# Reshaping a minibinder for a bacterial adenosylmethionine decarboxylase

A histidine stands among hydrophobic and aromatic side chains on the β-strands of bacterial adenosylmethionine decarboxylase, an enzyme of polyamine synthesis. Our 63-residue minibinder lays two helices across this surface, the first passing over the histidine.

Target sequence: MSSIYRKFKCRVCKEKKRNPCDRDIGICQDCEDYRLEEDHPTKGTLLISEFWGCDFDILNNETILKKAAESAVSSAKCTLLKSFSHKFKPQGVSVLCFLEESHLALHTYPEYGYCSIIIYTCGHEANPKEALKIIKNIIKPKESFINEKIMGLKKREEDG

Starting binder: SLREEYPMIGKSLDRERELLKELMPQFNFTLEGNEPSPPADAPEQDRKIFRSIKKAMEVSLLI

The predicted pose of the binder on its target:
Amino acid sequence: MSSIYRKFKCRVCKEKKRNPCDRDIGICQDCEDYRLEEDHPTKGTLLISEFWGCDFDILNNETILKKAAESAVSSAKCTLLKSFSHKFKPQGVSVLCFLEESHLALHTYPEYGYCSIIIYTCGHEANPKEALKIIKNIIKPKESFINEKIMGLKKREEDG
Amino acid sequence: SLREEYPMIGKSLDRERELLKELMPQFNFTLEGNEPSPPADAPEQDRKIFRSIKKAMEVSLLI
Repeated sequence: MSSIYRKFKCRVCKEKKRNPCDRDIGICQDCEDYRLEEDHPTKGTLLISEFWGCDFDILNNETILKKAAESAVSSAKCTLLKSFSHKFKPQGVSVLCFLEESHLALHTYPEYGYCSIIIYTCGHEANPKEALKIIKNIIKPKESFINEKIMGLKKREEDG
Repeated sequence: SLREEYPMIGKSLDRERELLKELMPQFNFTLEGNEPSPPADAPEQDRKIFRSIKKAMEVSLLI
């Protein structure tokens, strides 16, 4: 029975498709291409994390946070090109780590016990969740949240 | 929107964009029209840093 004329709901993207991948497992060819193109030159992963219930003094310590970010980059198998930090008045720290076609940023608001971490990585060797793990072990939030988005792959369909 | 769902991420990205704007002159980037670019003879390391900064700005605008 030919499947080229039958729509199906892709298990991954949840869209109705007519282009099943060769593995016949309910995944469209577009999503299979995502899986197979780990080193696609435009592919990137965006991780956004929020830390709550953090210690004020840790979140206000520029030296500790810069070292934490740099250690996280190394553990994530990313190449650090340059790092930059800034201490705000009356409190708060930002750290920016510039990587090859990637970056990591963290921003603290000690008055709220809050830290945001934003990581964009390219390449198949990068491990941005390992970077988050390293930072989390240093900052020790009482609660954390993670959102992940795959970016930079060409889409086959346009929508309005 | 993501900013509505995660307002502290929005606040953080606003802070990040301001810092990125302050960093560009420190790398001697030139302006072509309204967009920054590295000097024509910039070393490869500086061009890599510029691409990373430019990507960070792009990502900060997508959220």

All structures here are predicted, and every verdict on binding is computed from their interfaces rather than measured. Each mutant is built on the current lead, initially the starting binder, and compared with it.

## E16→M

Binder E16, in helix 1, rests against target L96 and hydrogen-bonds to that histidine, H107. With methionine in its place, the design performs about the same in silico, and the lead stays. M16 touches both residues without the hydrogen bond, which suggests that a long nonpolar chain can stand in for it.

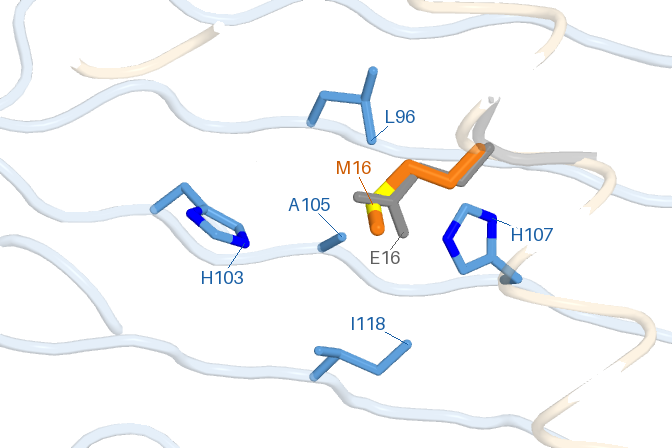
E16→M near target L96 and H107, with the old side chain gray, the new one orange and target residues blue. The close-ups each come from a single predicted structure, whose polar contacts are dashed; a bond that most other predictions lack is treated as absent in the text.

## Y6→F

Y6, in the binder's opening loop, contacts and hydrogen-bonds to target N147. The mutant draws level with the current lead in silico and is set aside. F6 still meets N147, so the missing hydroxyl appears to contribute little.

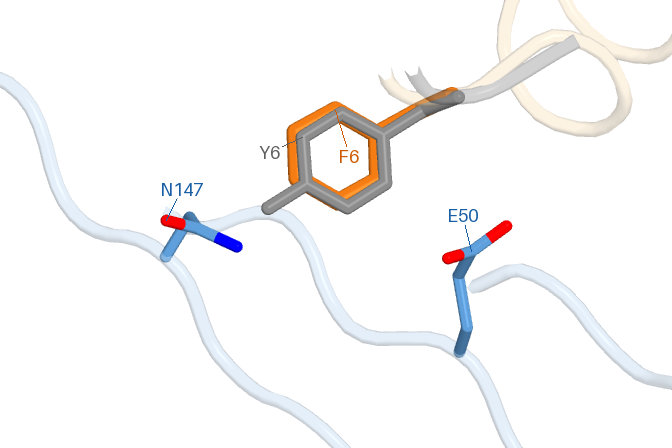
Y6→F beside target E50 and N147.

## I9→W/R15→V

In helix 1, I9 lies against target I48 and E50. R15 contacts target F88, H107 and Y109 and hydrogen-bonds to the T108 backbone. This mutant underperforms in silico.

W9 trades E50 for I118, while V15 keeps only F88. A hydrogen bond to target Y109 also passes from the backbone of binder K11 to S12. Tryptophan's bulk or valine's short reach could be responsible.

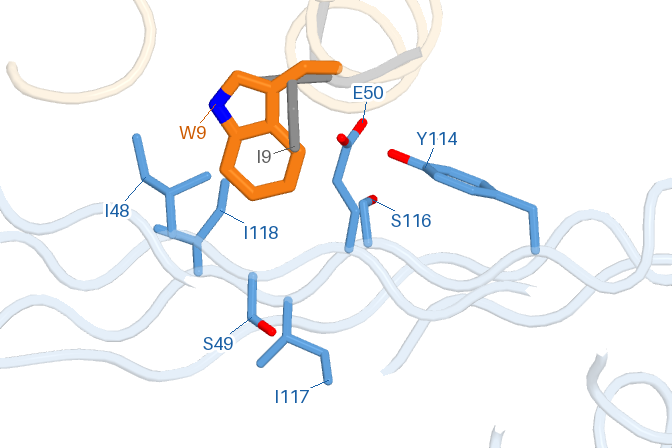
I9→W among target I48, E50 and I118.

## L19→A

L19 extends from helix 1 to target H86 and F88. Trimmed to alanine, it yields a mutant that underperforms in silico. A19 only grazes F84 and L96, and binder K11 no longer leans on target Y109. A methyl group is probably too small to cover the rings that leucine reaches.

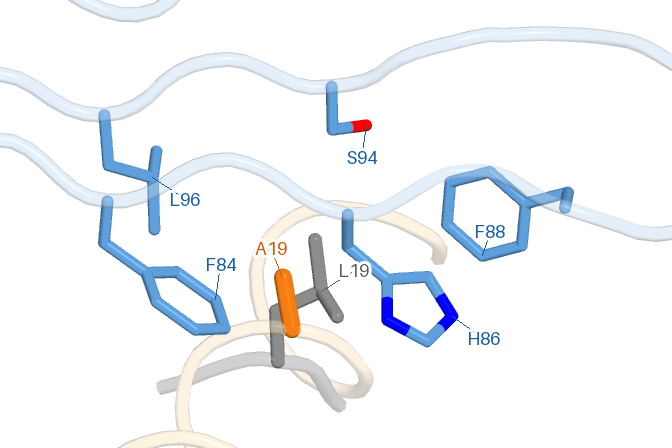
L19→A facing target F84, H86, F88 and L96.

## S12→N

S12, in helix 1, sits against target H107 and hydrogen-bonds to S116. In silico, the asparagine mutant underperforms by a wide margin.

N12 keeps those contacts and adds a hydrogen bond to Y109. However, binder M8 loses target W52 and Y112, and K11 loses its backbone bond to Y109. The larger side chain seems to disturb the seating of the helix, at a cost its extra bond cannot repay.

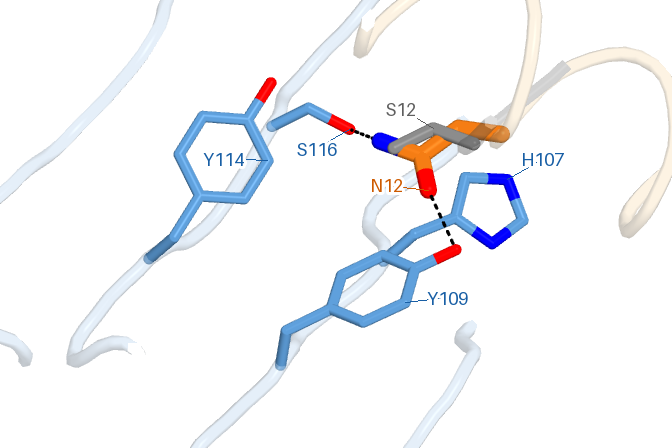
S12→N with target H107, Y109 and S116.

## I9→N/E16→N

These helix 1 swaps replace I9, which touches target I48 and E50, and E16, which touches L96 and H107. The pair heavily underperforms the current lead in silico.

N9 gains a hydrogen bond to Y114 but leaves I48, and N16 keeps its bond to H107 but leaves L96. Binder M8 and K11 lose aromatic contacts too. Short polar side chains probably cover this hydrophobic surface poorly, though the blame cannot be divided between them.

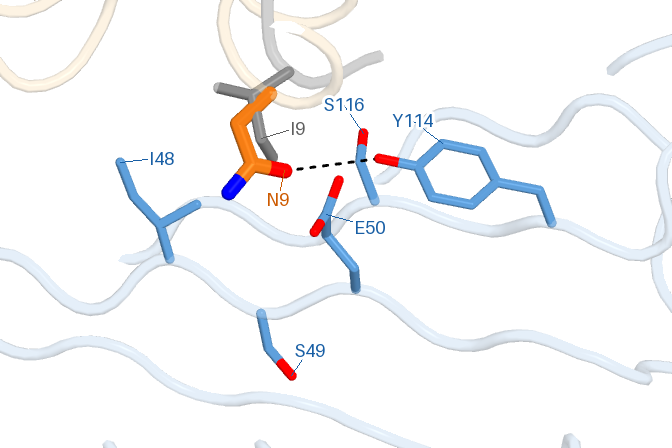
I9→N near target I48, E50 and Y114.

## K55→T

K55, in helix 2, lies against target Y120. Threonine makes no appreciable difference in silico, so lysine stays. T55 reaches the same ring, implying that neither length nor positive charge is essential here.

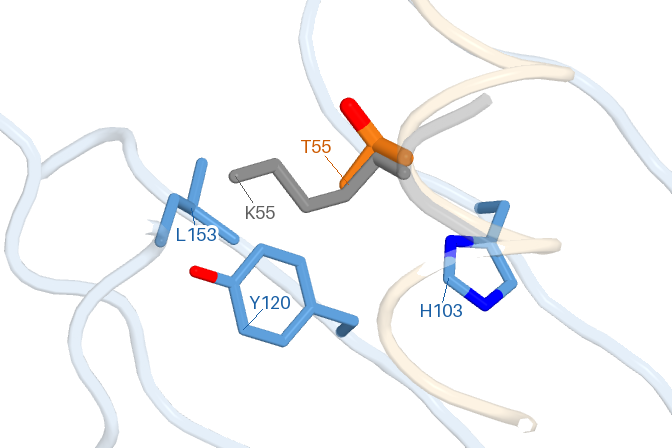
K55→T beside target H103 and Y120.

## L2→I

L2, in the opening loop, only brushes target I48. The mutant ties with the current lead in silico and is not kept. I2 brushes K149 instead, and such marginal contact probably leaves little to gain or lose.

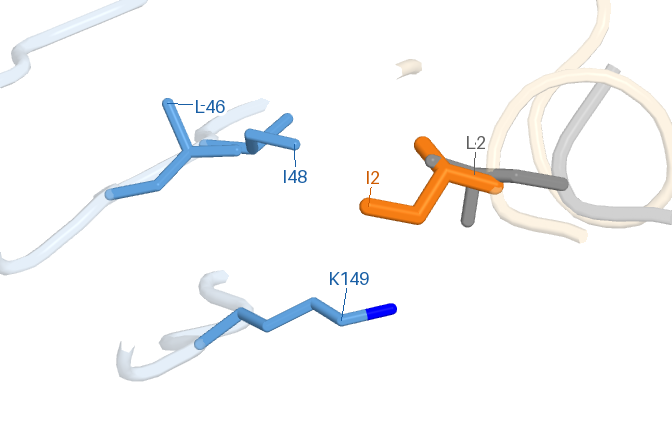
L2→I near target I48 and K149.

## L13→F/L23→A

Along helix 1, L13 contacts target I118, and L23 contacts F84 and F98. Together the swaps leave in silico performance about where it was, and neither is adopted.

F13 still meets I118. A23 keeps only F84, which binder L19 now also touches. Both swaps may be tolerated, or a gain from one may hide a loss from the other.

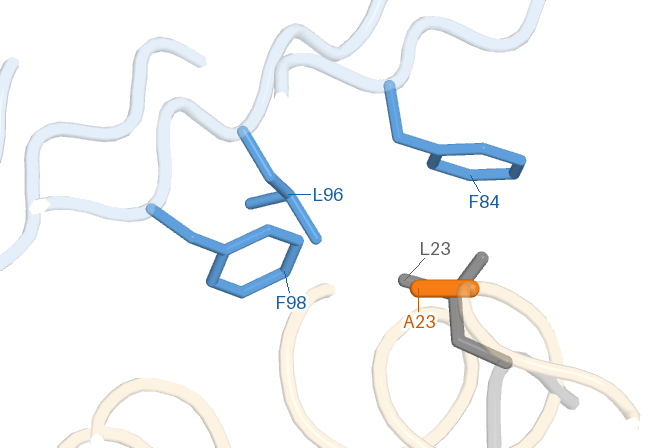
L23→A facing target F84 and F98.

## M8→R/L13→F

M8, in helix 1, nestles among target W52, Y109, Y112 and Y114, while L13 meets I118. This combination underperforms in silico.

R8 retains only W52 and Y114, and F13 stays on I118. Binder K11 leaves target Y109, which hydrogen-bonds to S12 instead, and binder I63 leaves L46. Because F13 also appears in the preceding neutral mutant, suspicion falls on the charge introduced among the aromatic rings, although that swap is never tested alone.

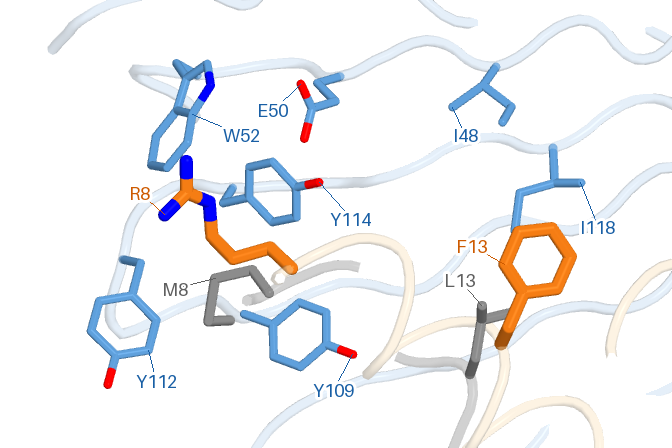
M8→R/L13→F with target W52, Y109, Y112, Y114 and I118.

## A56→L/L62→Y

In helix 2, A56 touches target H103 and L62 touches M151. Enlarging both produces a mutant that matches the current lead in silico without replacing it.

L56 adds F98 and Y62 adds L46. Meanwhile, binder L20 and L23 lose F98, and L19 shifts from F88 to L96. Gains on one helix may be offset by losses on the other.

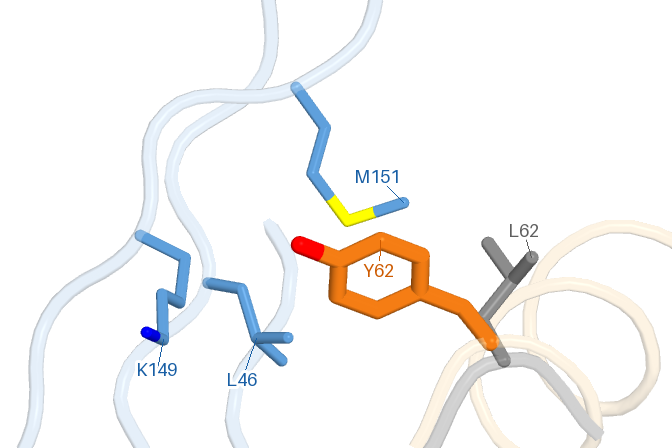
L62→Y near target L46 and M151.

## P25→A/I53→M

P25, in helix 1, has no lasting contact with the target, while I53, in helix 2, rests on target F98. The mutant outperforms in silico and becomes the current lead.

Flexible M53 reaches F84 as well as F98. A25 remains away from the target, but alanine generally suits a helix better than proline. Either effect could explain the gain, and both swaps carry forward.

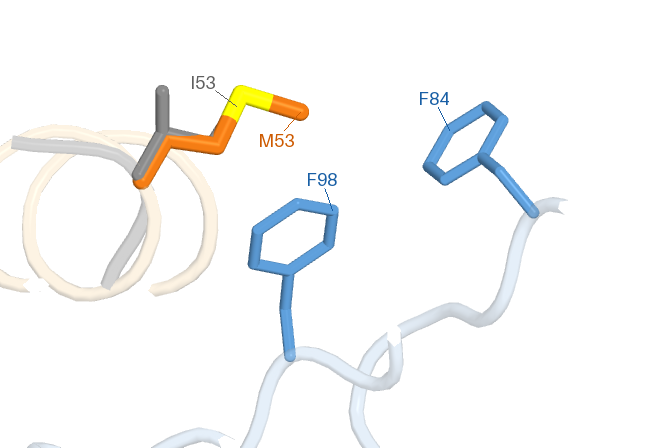
I53→M against target F84 and F98.

## E16→P

In the new lead, E16 still contacts target L96 and hydrogen-bonds to H107. The proline mutant underperforms sharply in silico.

P16 touches only H107, and binder I9, L13 and L19 lose target I48, I118 and F88, respectively. Fresh contacts from Y6 to N147 and L19 to L96 do not compensate. Proline lacks a backbone NH and probably distorts helix 1. Like asparagine, and unlike methionine, it also misses L96.

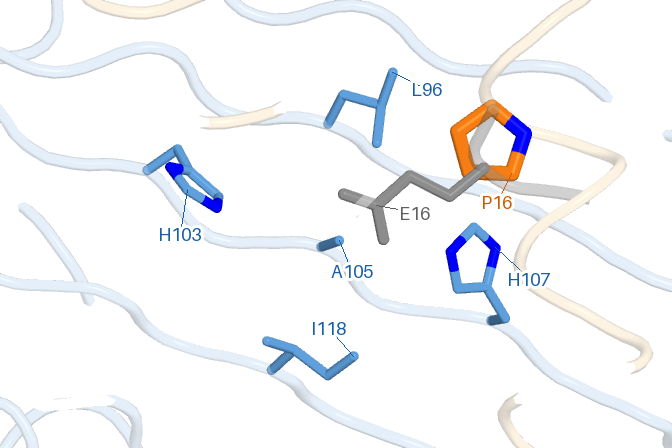
E16→P near target L96 and H107.

## Y6→N

In this lead, loop residue Y6 only skims target E50 and N147. Asparagine leaves the in silico result essentially unchanged and is not retained.

N6 faintly touches E50, binder L2 settles against I48 and N147, and binder K48 loses some contact with E100. Together with the phenylalanine mutant, this suggests a permissive position.

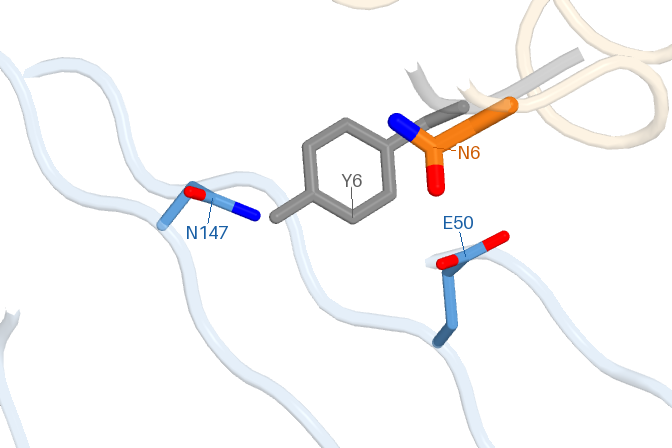
Y6→N beside target E50 and N147.

## A42→I

A42 lies in the loop between the binder's helices, with no persistent target contact. With isoleucine here, the design outperforms in silico and takes over as the current lead. I42 makes no persistent target contact either, so the contacts do not explain the gain.

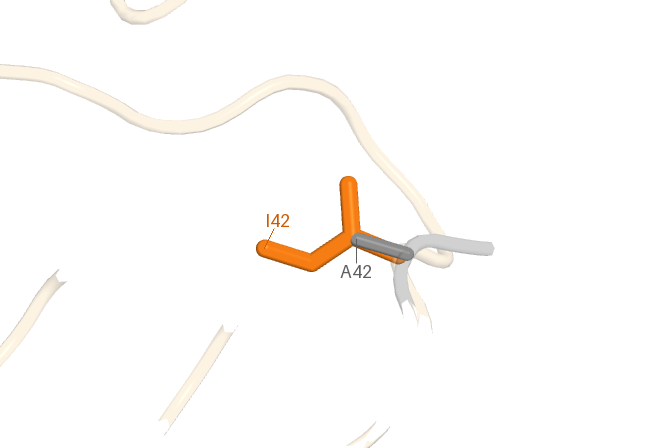
A42→I, with no target residue close enough to be drawn.

## I9→M/F27→A

At opposite ends of helix 1, I9 contacts target I48 and E50, and F27 contacts F84. Swapping both gives a mutant that underperforms in silico.

M9 keeps I48, leaves E50, reaches S116 and I118, and forms a backbone hydrogen bond to Y114. A27 loses touch with the target. The missing ring contact is a plausible cause, but so is the altered fit at position 9.

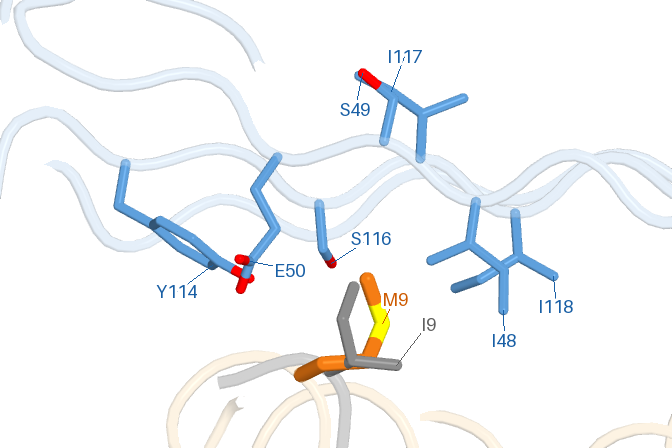
I9→M among target I48, Y114, S116 and I118.

## K48→R/L62→M

In helix 2, K48 contacts target L81 and forms a salt bridge with E100, while L62 touches M151. In silico the mutant is on a par with the current lead, which stays.

R48 preserves the L81 contact and the salt bridge, and M62 still meets M151. Similar chemistry apparently does a similar job, even though binder R51 loses its salt bridge to E101.

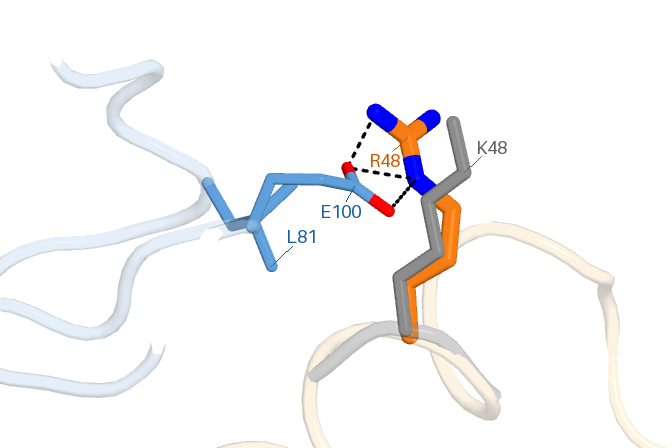
K48→R beside target L81 and E100.

## The resulting design

The best design overall carries P25→A/A42→I/I53→M. It outperforms the starting binder in silico, and its interface is predicted with confidence. In this model M53 holds only F98, so its reach to F84 is uncertain.

Final binder: SLREEYPMIGKSLDRERELLKELMAQFNFTLEGNEPSPPADIPEQDRKIFRSMKKAMEVSLLI

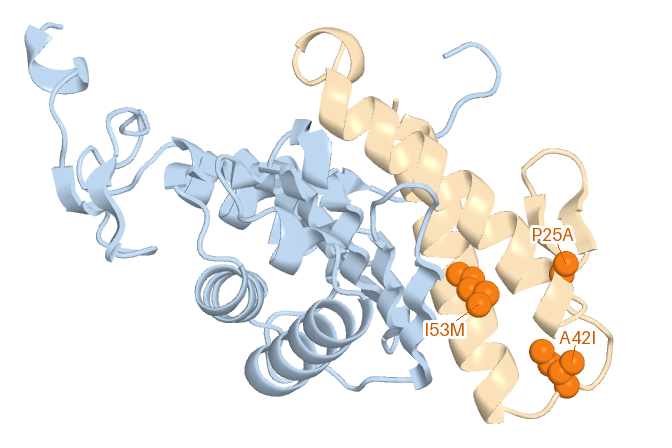
The final complex, with the target pale blue, the binder pale orange and side chains that differ from the start as orange spheres.

## What this target wants

The predictions favor a closely seated helix 1. That means small S12 beside target H107 and S116, leucine-sized bulk at 19 against H86 and F88, and a side chain at 16 that reaches L96, as glutamate and methionine do. They also support keeping M8 in the aromatic cluster, I9 on I48, long R15 by T108 and F27 on F84, although this evidence comes from paired swaps.

On helix 2, the favored models place a hydrophobic residue at 53 on target F98 and a positive charge at 48 beside E100. Binder S52 hydrogen-bonds to the backbone of L99 and S102, and V59 covers L46, H103 and Y120, but neither is tested. Positions 2, 6, 55 and 62 appear tolerant, while A25 and I42 belong to the favored design without steadily touching the target.

The predictions argue against proline at 16, asparagine at 12 and alanine at 19, and more tentatively against charge at 8 or short polar residues at 9 and 16 together. On this surface, they favor preserving nonpolar contact over adding a hydrogen bond at its expense.